Substitutions in a nanobody designed against Streptomyces avermitilis holo-[acyl-carrier-protein] synthase

Target, holo-[acyl-carrier-protein] synthase: MSIIGVGIDVAEIDRFRASLERTPGLADRLFLERELLLPNGERRGIASLAARFAAKEAVAKALGAPGGLYWTDAEVWVEDSGRPRLRVTGTVAARAAELGVQSWHVSLSHDAGVASAVVVAEG

Starting binder, a 115-residue nanobody (VHH): QLQLVESGGGLVQAGGSMRLSCAASRNIIDFSVGWHRQAPGKQRELVAKIFDDRTEYADSVKGRFTISRDNTKNTVYLQMNSLKVEDTAVYYCAALDTSKIRYYWGQGTQVTVSS

This is the structural model for those sequences.
């Protein structure tokens, strides 16, 4: 077992909200439907979405910031316990396989108008 | 503000086809639009959605269902082929204002697939 990469990202929540408002369709390009909408049909809050965006950025950094990654190929989901997890597919999974990544670790936080995420790629 | 009206549901035999339509009360070009379904006793689940040329499908319907839209008619379609009994559900049209993360829902249309 070895650490293949570590990524961290920080997003200002108000700036993130403004970016979504300025660019129609951006939320759909960044997130899968199940990341946008809770199982009960209610929408996910903006602070939580900002943290998930930071996690996707952190994934890219952990993989060496390659070009050509789709943000929806790195999904943040939550176990019944409330613990966040990563699921990677498509372009992200392909790059992860090239680097020998076998497991992922993620932590999210938001406070004081800022959302953050740290990601560890482990081989 | 935005009203969605589903049509095209009904009874169909397994293996058959059906097309659902969702008429929007105004222009939906900047909305992410799609279909969800809810079977008795189950949680509502995404079936398909489309924004611009990008689509997302549930694994259970890939290769059998096709979502499309006609922006000149403010209408979204779901073509359902090779229907199975497990596709039986109330199908809801949904539209997402991607800038405000605001959802609008239709009233639903029943699809029943008999064996």
């Amino acid at each position: 077992m070895s650490i293949i990469g570590v990524g961290i990202d920080v997003a200002e929540i108000d700036r993130f909200r403004a970016s979504l408002e300025r660019t129609p369709g951006l939320a759909d390009r960044l997130f899968l439907e199940r990341e946008l909408l809770l199982p009960n049909g209610e929408r996910r809050g903006i602070a939580s979405l900002a943290a998930r965006f930071a996690a996707k950025e952190a994934v890219a950094k952990a993989l060496g910031a390659p070009g050509g990654l789709y943000w929806t190929d790195a999904e943040v989901w939550v176990e019944d316990s409330g613990r966040p997890r990563l699921r990677v597919t498509g372009t992200v999974a392909a790059r992860a396989a090239e680097l020998g990544v076998q497991s992922w670790h993620v932590s999210l936080s938001h406070d004081a108008g800022v959302a953050s995420a740290v990601v560890v790629a482990e081989g | 503000q935005l009203q969605l009206v589903e049509s095209g549901g009904g009874l169909v035999q397994a293996g058959g086809s059906m097309r659902l339509s969702c008429a929007a009360s105004r222009n939906i070009i900047d909305f992410s639009v799609g279909w969800h379904r809810q079977a008795p006793g189950k949680q509502r689940e995404l079936v398909a959605k489309i924004f611009d040329d990008r689509t997302e499908y549930a694994d259970s319907v890939k290769g059998r269902f096709t979502i499309s839209r006609d922006n000149t008619k403010n209408t979204v379609y779901l073509q359902m082929n090779s229907l199975k009994v497990e596709d039986t559900a109330v199908y809801y049209c949904a539209a997402l204002d991607t800038s405000k993360i605001r959802y609008y829902w239709g009233q639903g249309t029943q699809v029943t697939v008999s064996s």

The site on the target comprises the helical residues Leu20, Glu21, Ala27, Asp28, Arg29, Glu33 and Leu36 and the loop residues Pro24, Gly25, Leu37 and Arg43. Numbering is sequential along each chain and follows no antibody scheme.

In the starting design, Ser32 of CDR1 hydrogen-bonds to target Asp28. In CDR2, Lys49 and Arg54 form salt bridges with the same aspartate, and Phe51 rests against target Gly25 and Asp28. CDR3 runs past target Leu20, Glu21, Gly25, Glu33, Leu37 and Arg43. Binder His36, Leu46, Lys49 and Glu56 also meet target Glu33, and framework Trp105 lies against target Leu37.

All structures here are generated by a model, and all effects on binding are predicted from those structures rather than measured. Each mutant is made from, and compared with, the best design up to that point, called the reference.

(1) For S99M, predicted binding to the target is much lower. In the reference, Ser99 of CDR3 sits against target Glu21, whereas with methionine the binder cannot be placed on the target with confidence. The long, flexible side chain may need more room than this position offers, although there is no reliable structure in which to check. The starting design remains the reference.

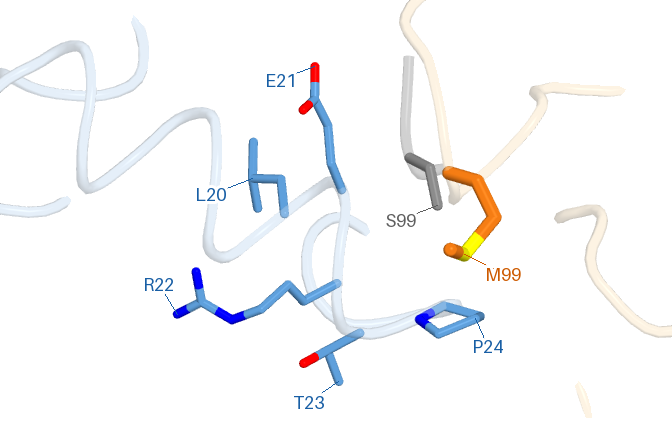
S99M laid onto the earlier design's pose, with the old side chain in gray, the new one in orange and target residues Leu20 to Pro24 in blue. The close-ups each come from a single predicted structure, whose polar contacts are dashed; the text follows the consensus of the predictions, so the two can differ.

(2) When it comes to R54I, modelled binding gets far worse. Arg54 of CDR2 forms a salt bridge with target Asp28, hydrogen-bonds to its backbone and lies against target Arg29. Isoleucine is shorter and uncharged, and its side chain can supply neither polar interaction. That loss probably explains why the mutant has no dependable binding mode, and Arg54 is retained.

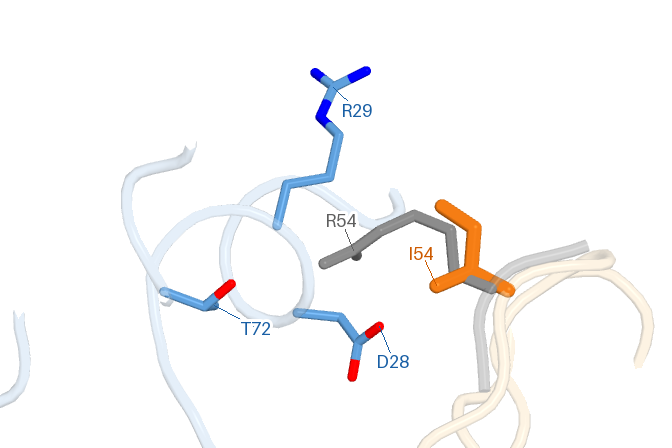
R54I superimposed on the earlier pose, with target Asp28, Arg29 and Thr72.

(3) Our model suggests that D30G enhances recognition of the target. Asp30 of CDR1 only grazes target Pro24 and glycine makes no persistent contact, but the interface changes elsewhere. Binder Ser32 and Lys49 now press against target Asp28, and Lys49 gains a hydrogen bond to its backbone, while framework His36 and Leu46 let go of target Glu33. Removing a negative charge near an acidic surface, or freeing the loop backbone, may let the binder settle around target Asp28. The D30G mutant becomes the reference.

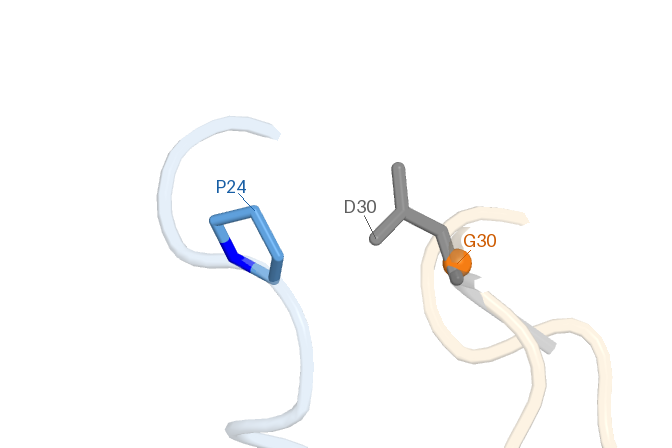
D30G beside target Pro24.

(4) I101Q is predicted to weaken binding severely. In the reference, Ile101 of CDR3 nestles among target Ala27, Leu36 and Arg43, while the glutamine mutant yields no trustworthy complex. Alanine, leucine and the aliphatic stem of arginine offer a largely nonpolar surface, where an amide would probably shed water with little compensation. The substitution is not carried forward.

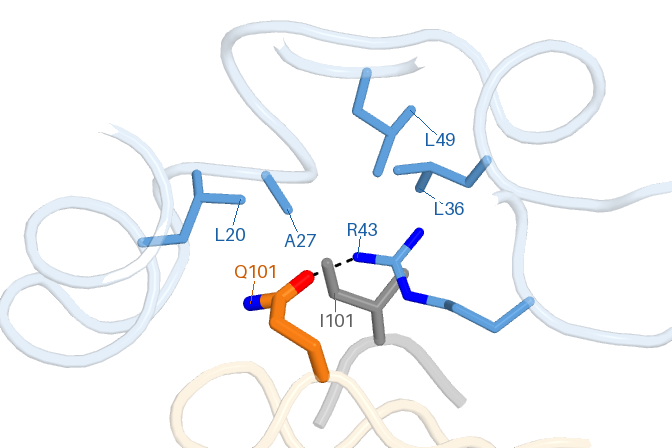
I101Q among target Leu20, Ala27, Leu36, Arg43 and Leu49.

(5) The mutant carrying both I29V and S99V shows improved binding in the model. Binder position 29, in CDR1, has no lasting contact with the target as either isoleucine or valine. In CDR3, Ser99 only brushes target Leu20 and Glu21 in the reference, whereas Val99 packs against target Pro24. A compact hydrophobic side chain suits a proline ring, which makes S99V the likelier contributor, but this mutant alone cannot separate the two substitutions. Both pass into the new reference.

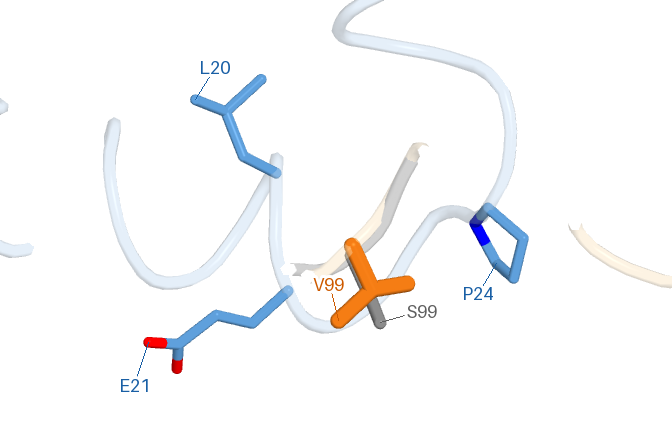
S99V with target Leu20, Glu21 and Pro24.

(6) Introducing S32G into the binder lowers its predicted affinity. Ser32 of CDR1 lies against target Asp28 and hydrogen-bonds to it, while glycine hardly reaches it, and the binder shifts. Binder Lys49 loses its packing and backbone hydrogen bond at target Asp28 and gains packing and a salt bridge at target Glu33. Binder Leu46 also meets that glutamate, and binder Phe51 leaves target Pro24. The serine hydroxyl thus appears to help hold the binder in register, and Ser32 is kept.

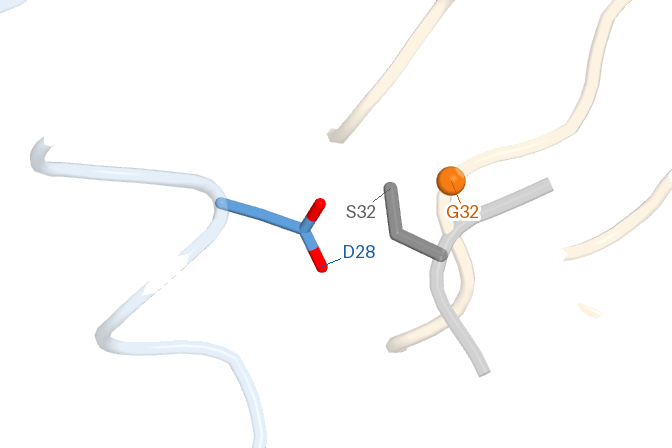
S32G next to target Asp28.

(7) For T98S, computed binding is much lower. Thr98 of CDR3 rests on target Gly25 and hydrogen-bonds to its backbone, and with serine the model finds no convincing placement. Serine retains the hydroxyl, so the missing methyl group is the probable cause. It may fill space over the glycine or restrict the side chain to an orientation suited to the hydrogen bond. The reference is unchanged.

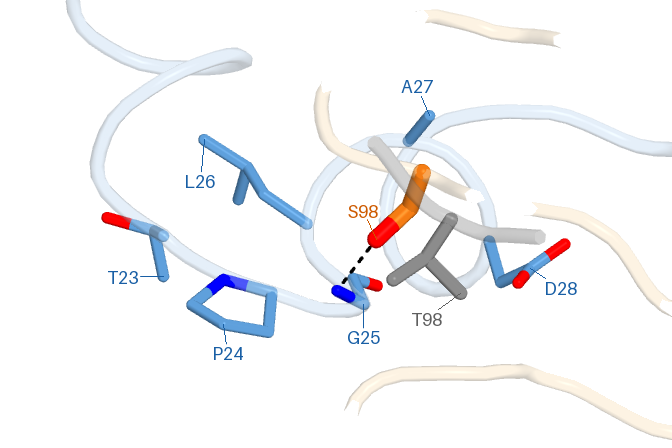
T98S with the target segment from Thr23 to Asp28, including Gly25.

(8) With R102E, predicted binding gets far worse. Arg102 of CDR3 has no stable contact with the target, yet the mutant cannot be docked reliably, so direct contacts do not explain the result. Charge reversal could be unfavorable near the acidic residues of the site, or it could alter the shape of the loop. Arg102 stays.

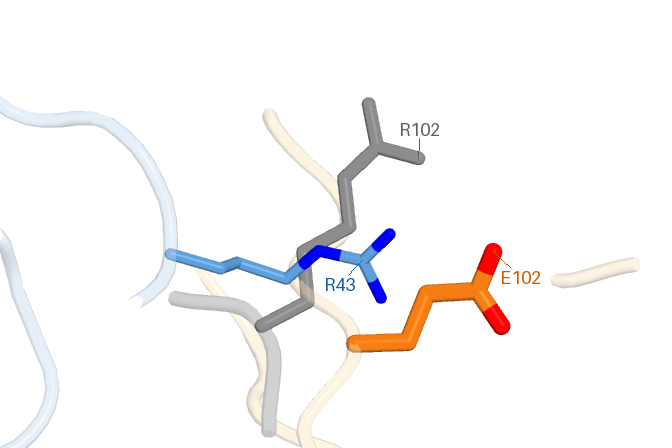
R102E with target Arg43.

(9) Our model suggests that K100G greatly hinders recognition of the target. Lys100 of CDR3 makes only glancing contact with target Arg43, too little to explain why the glycine mutant lacks a well-defined complex. One possibility is that glycine loosens the backbone between binder Val99 and Ile101, both of which lie against the target. The reference keeps Lys100.

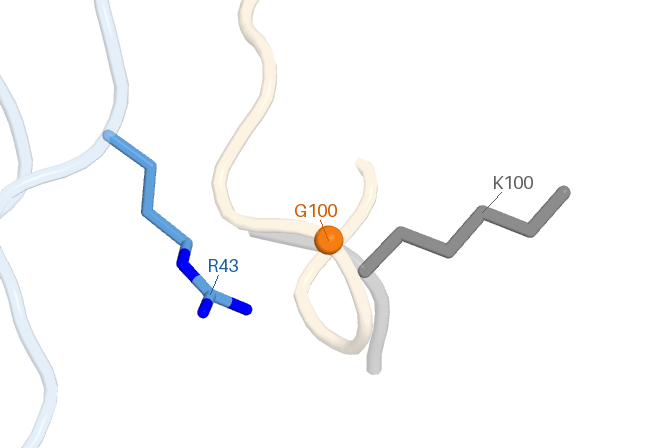
K100G laid onto the earlier pose, with target Arg43.

(10) V99Y is expected to weaken binding sharply. Binder Val99 fits against target Pro24, and no credible binding mode remains when tyrosine takes its place. Together with the earlier methionine mutant, this suggests that the position has little room for a long or bulky side chain, even one with ample nonpolar surface. Val99 is retained.

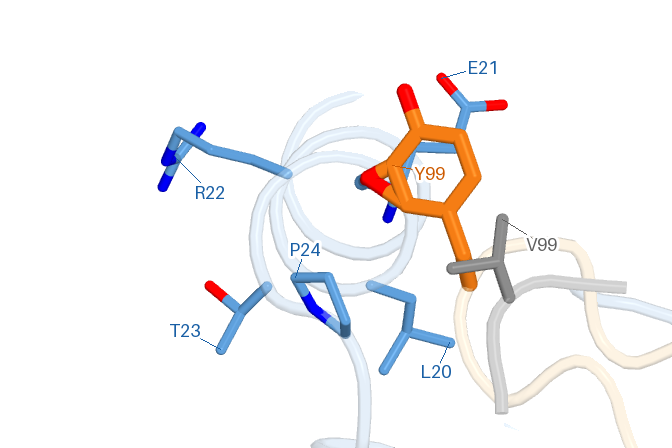
V99Y alongside target residues Leu20 to Pro24.

(11) The S32N mutant shows greatly reduced binding in the model. Binder Ser32 hydrogen-bonds to target Asp28 at close range, and asparagine leaves the placement of the binder uncertain. Although an amide can also donate a hydrogen bond, it is larger and holds its donor farther from the backbone. The glycine and asparagine results together point to a need for a small donor, and Ser32 remains.

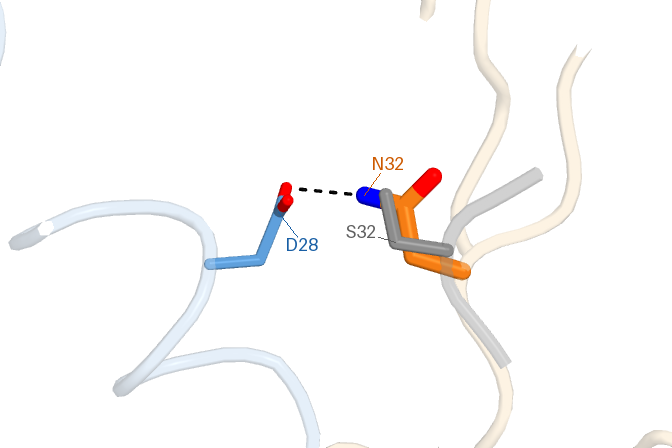
S32N next to target Asp28.

(12) Introducing R54Y and T98N together lowers predicted affinity by a wide margin. In the reference, binder Arg54 pairs with target Asp28 and leans on target Arg29, while binder Thr98 sits on target Gly25 and bonds to its backbone. The double mutant gives no reliable complex. Tyrosine removes the positive charge and asparagine replaces a compact branched side chain, so either could be responsible. Neither is adopted.

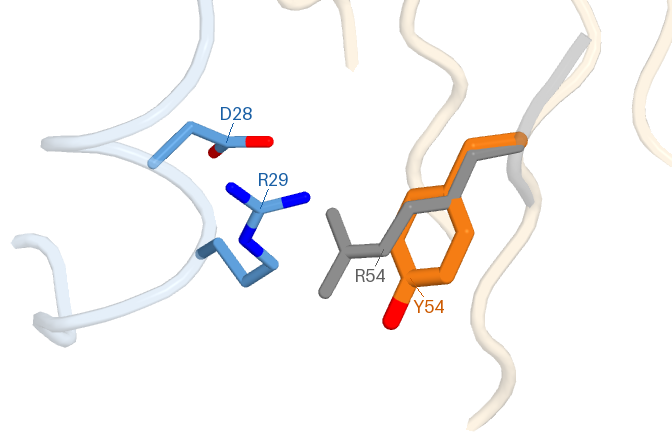
R54Y superimposed on the earlier pose, with target Asp28 and Arg29.

(13) For Y103L, predicted binding to the target is higher. Leu103 of CDR3 lies against target Glu33 and Leu37, just as the tyrosine does. Elsewhere, binder Lys49 loses its hydrogen bond to the backbone of target Asp28, binder Leu96 leaves that aspartate, and binder Ile101 leaves target Ala27. The contacts therefore do not account for the gain, although a smaller aliphatic side chain may fit more easily beside target Leu37. This mutant becomes the reference.

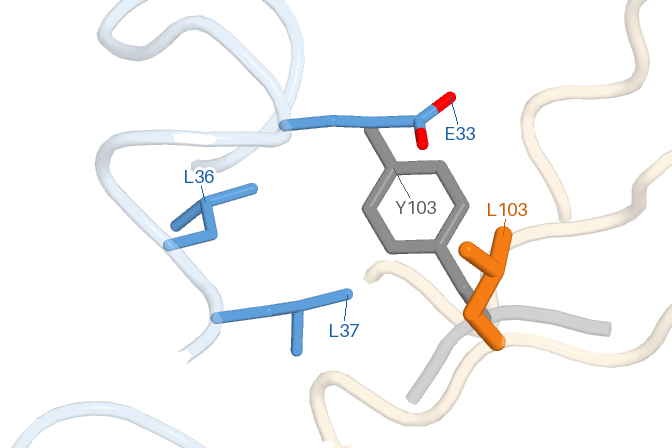
Y103L with target Glu33, Leu36 and Leu37.

(14) When F51L is combined with R54S, modelled binding gets far worse. In CDR2 of the reference, Phe51 covers target Pro24 and Gly25, and Arg54 forms a salt bridge with target Asp28. The mutant has no clearly defined position on the target. Leucine lacks the flat aromatic face and serine lacks the charge and reach. Since R54I alone is highly damaging, loss of the arginine may suffice, and the effect of F51L is unresolved. Both substitutions are dropped.

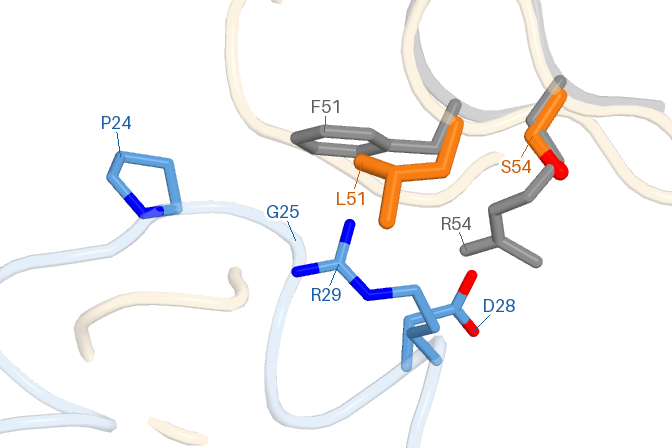
F51L and R54S laid onto the earlier pose, with target Pro24, Gly25, Asp28 and Arg29.

(15) Our model suggests that V99S strongly hinders recognition of the target. Binder Val99 contacts target Glu21 and Pro24. Serine stays against the glutamate and adds a hydrogen bond to its backbone, but gives up the proline, so nonpolar packing seems to be worth more here than the polar bond. Because binder Val29 is still present, this reversion isolates position 99 and supports a role for S99V in the gain of mutant 5. Val99 is kept.

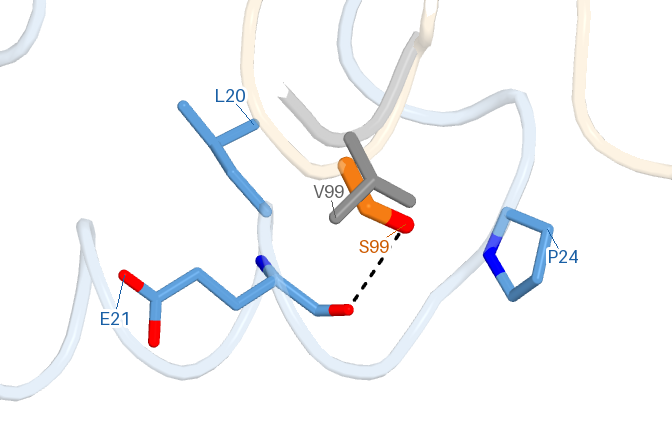
V99S with target Leu20, Glu21 and Pro24.

(16) G30S together with I101F is predicted to weaken binding greatly. Binder Gly30 only skims target Pro24, binder Ile101 lies against target Leu36 and Arg43, and the double mutant cannot be positioned with any certainty. Phenylalanine may be too large for the space that isoleucine occupies, or serine may restrict the CDR1 backbone, and the two effects cannot be told apart. The reference stands.

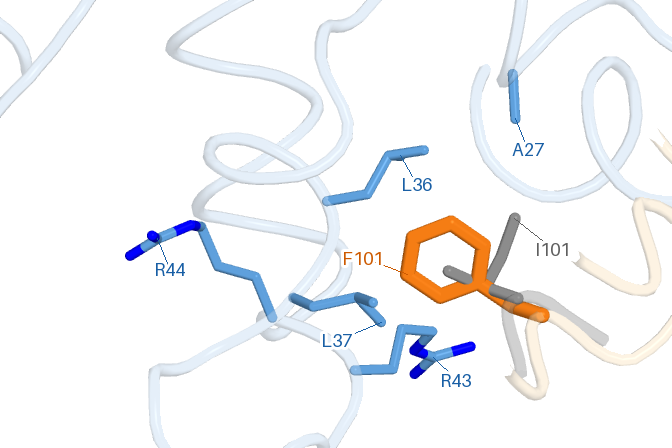
I101F superimposed on the earlier pose, with target Ala27, Leu36, Leu37, Arg43 and Arg44.

The best design of the series is mutant 13, which carries I29V, D30G, S99V and Y103L. Its predicted binding is far better than that of the starting design, and its interface is modelled with confidence.

Final sequence: QLQLVESGGGLVQAGGSMRLSCAASRNIVGFSVGWHRQAPGKQRELVAKIFDDRTEYADSVKGRFTISRDNTKNTVYLQMNSLKVEDTAVYYCAALDTVKIRLYWGQGTQVTVSS

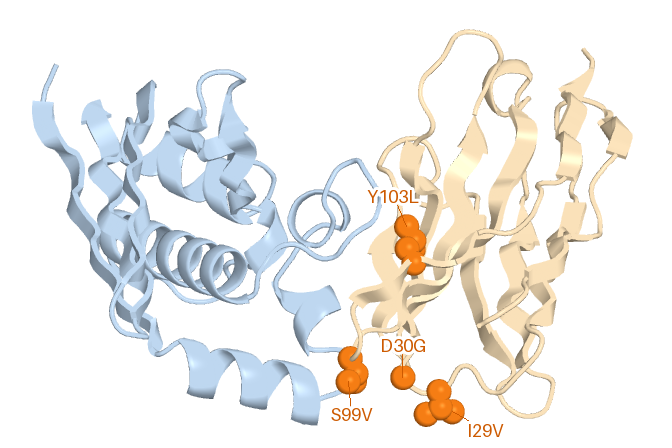
The whole final complex, with the target in pale blue, the binder in pale orange and the side chains that differ from the start as orange spheres.

The predictions favor a binder that surrounds target Asp28 with complementary polar groups: a small hydrogen-bond donor at binder Ser32 and positive charges at binder Lys49 and Arg54. Beside this cluster, binder Phe51 covers target Pro24 and Gly25, and binder Thr98 meets the glycine with a branched, hydroxyl-bearing side chain. The cases for binder Lys49 and Phe51 rest on contacts, since neither is substituted alone.

Along the rest of CDR3, the predictions favor aliphatic side chains of modest size: Val99 against target Glu21 and Pro24, Ile101 against target Leu36 and Arg43, and Leu103 against target Glu33 and Leu37. They also prefer glycine to aspartate at binder position 30. The binder changes they disfavor are removing the charge at 54, shrinking or enlarging Ser32, trimming Thr98 to serine, placing serine or a large residue at 99, and putting a polar amide at 101. Glycine at binder position 100 and glutamate at 102 are likewise predicted to be costly, even though those positions make little or no contact with the target.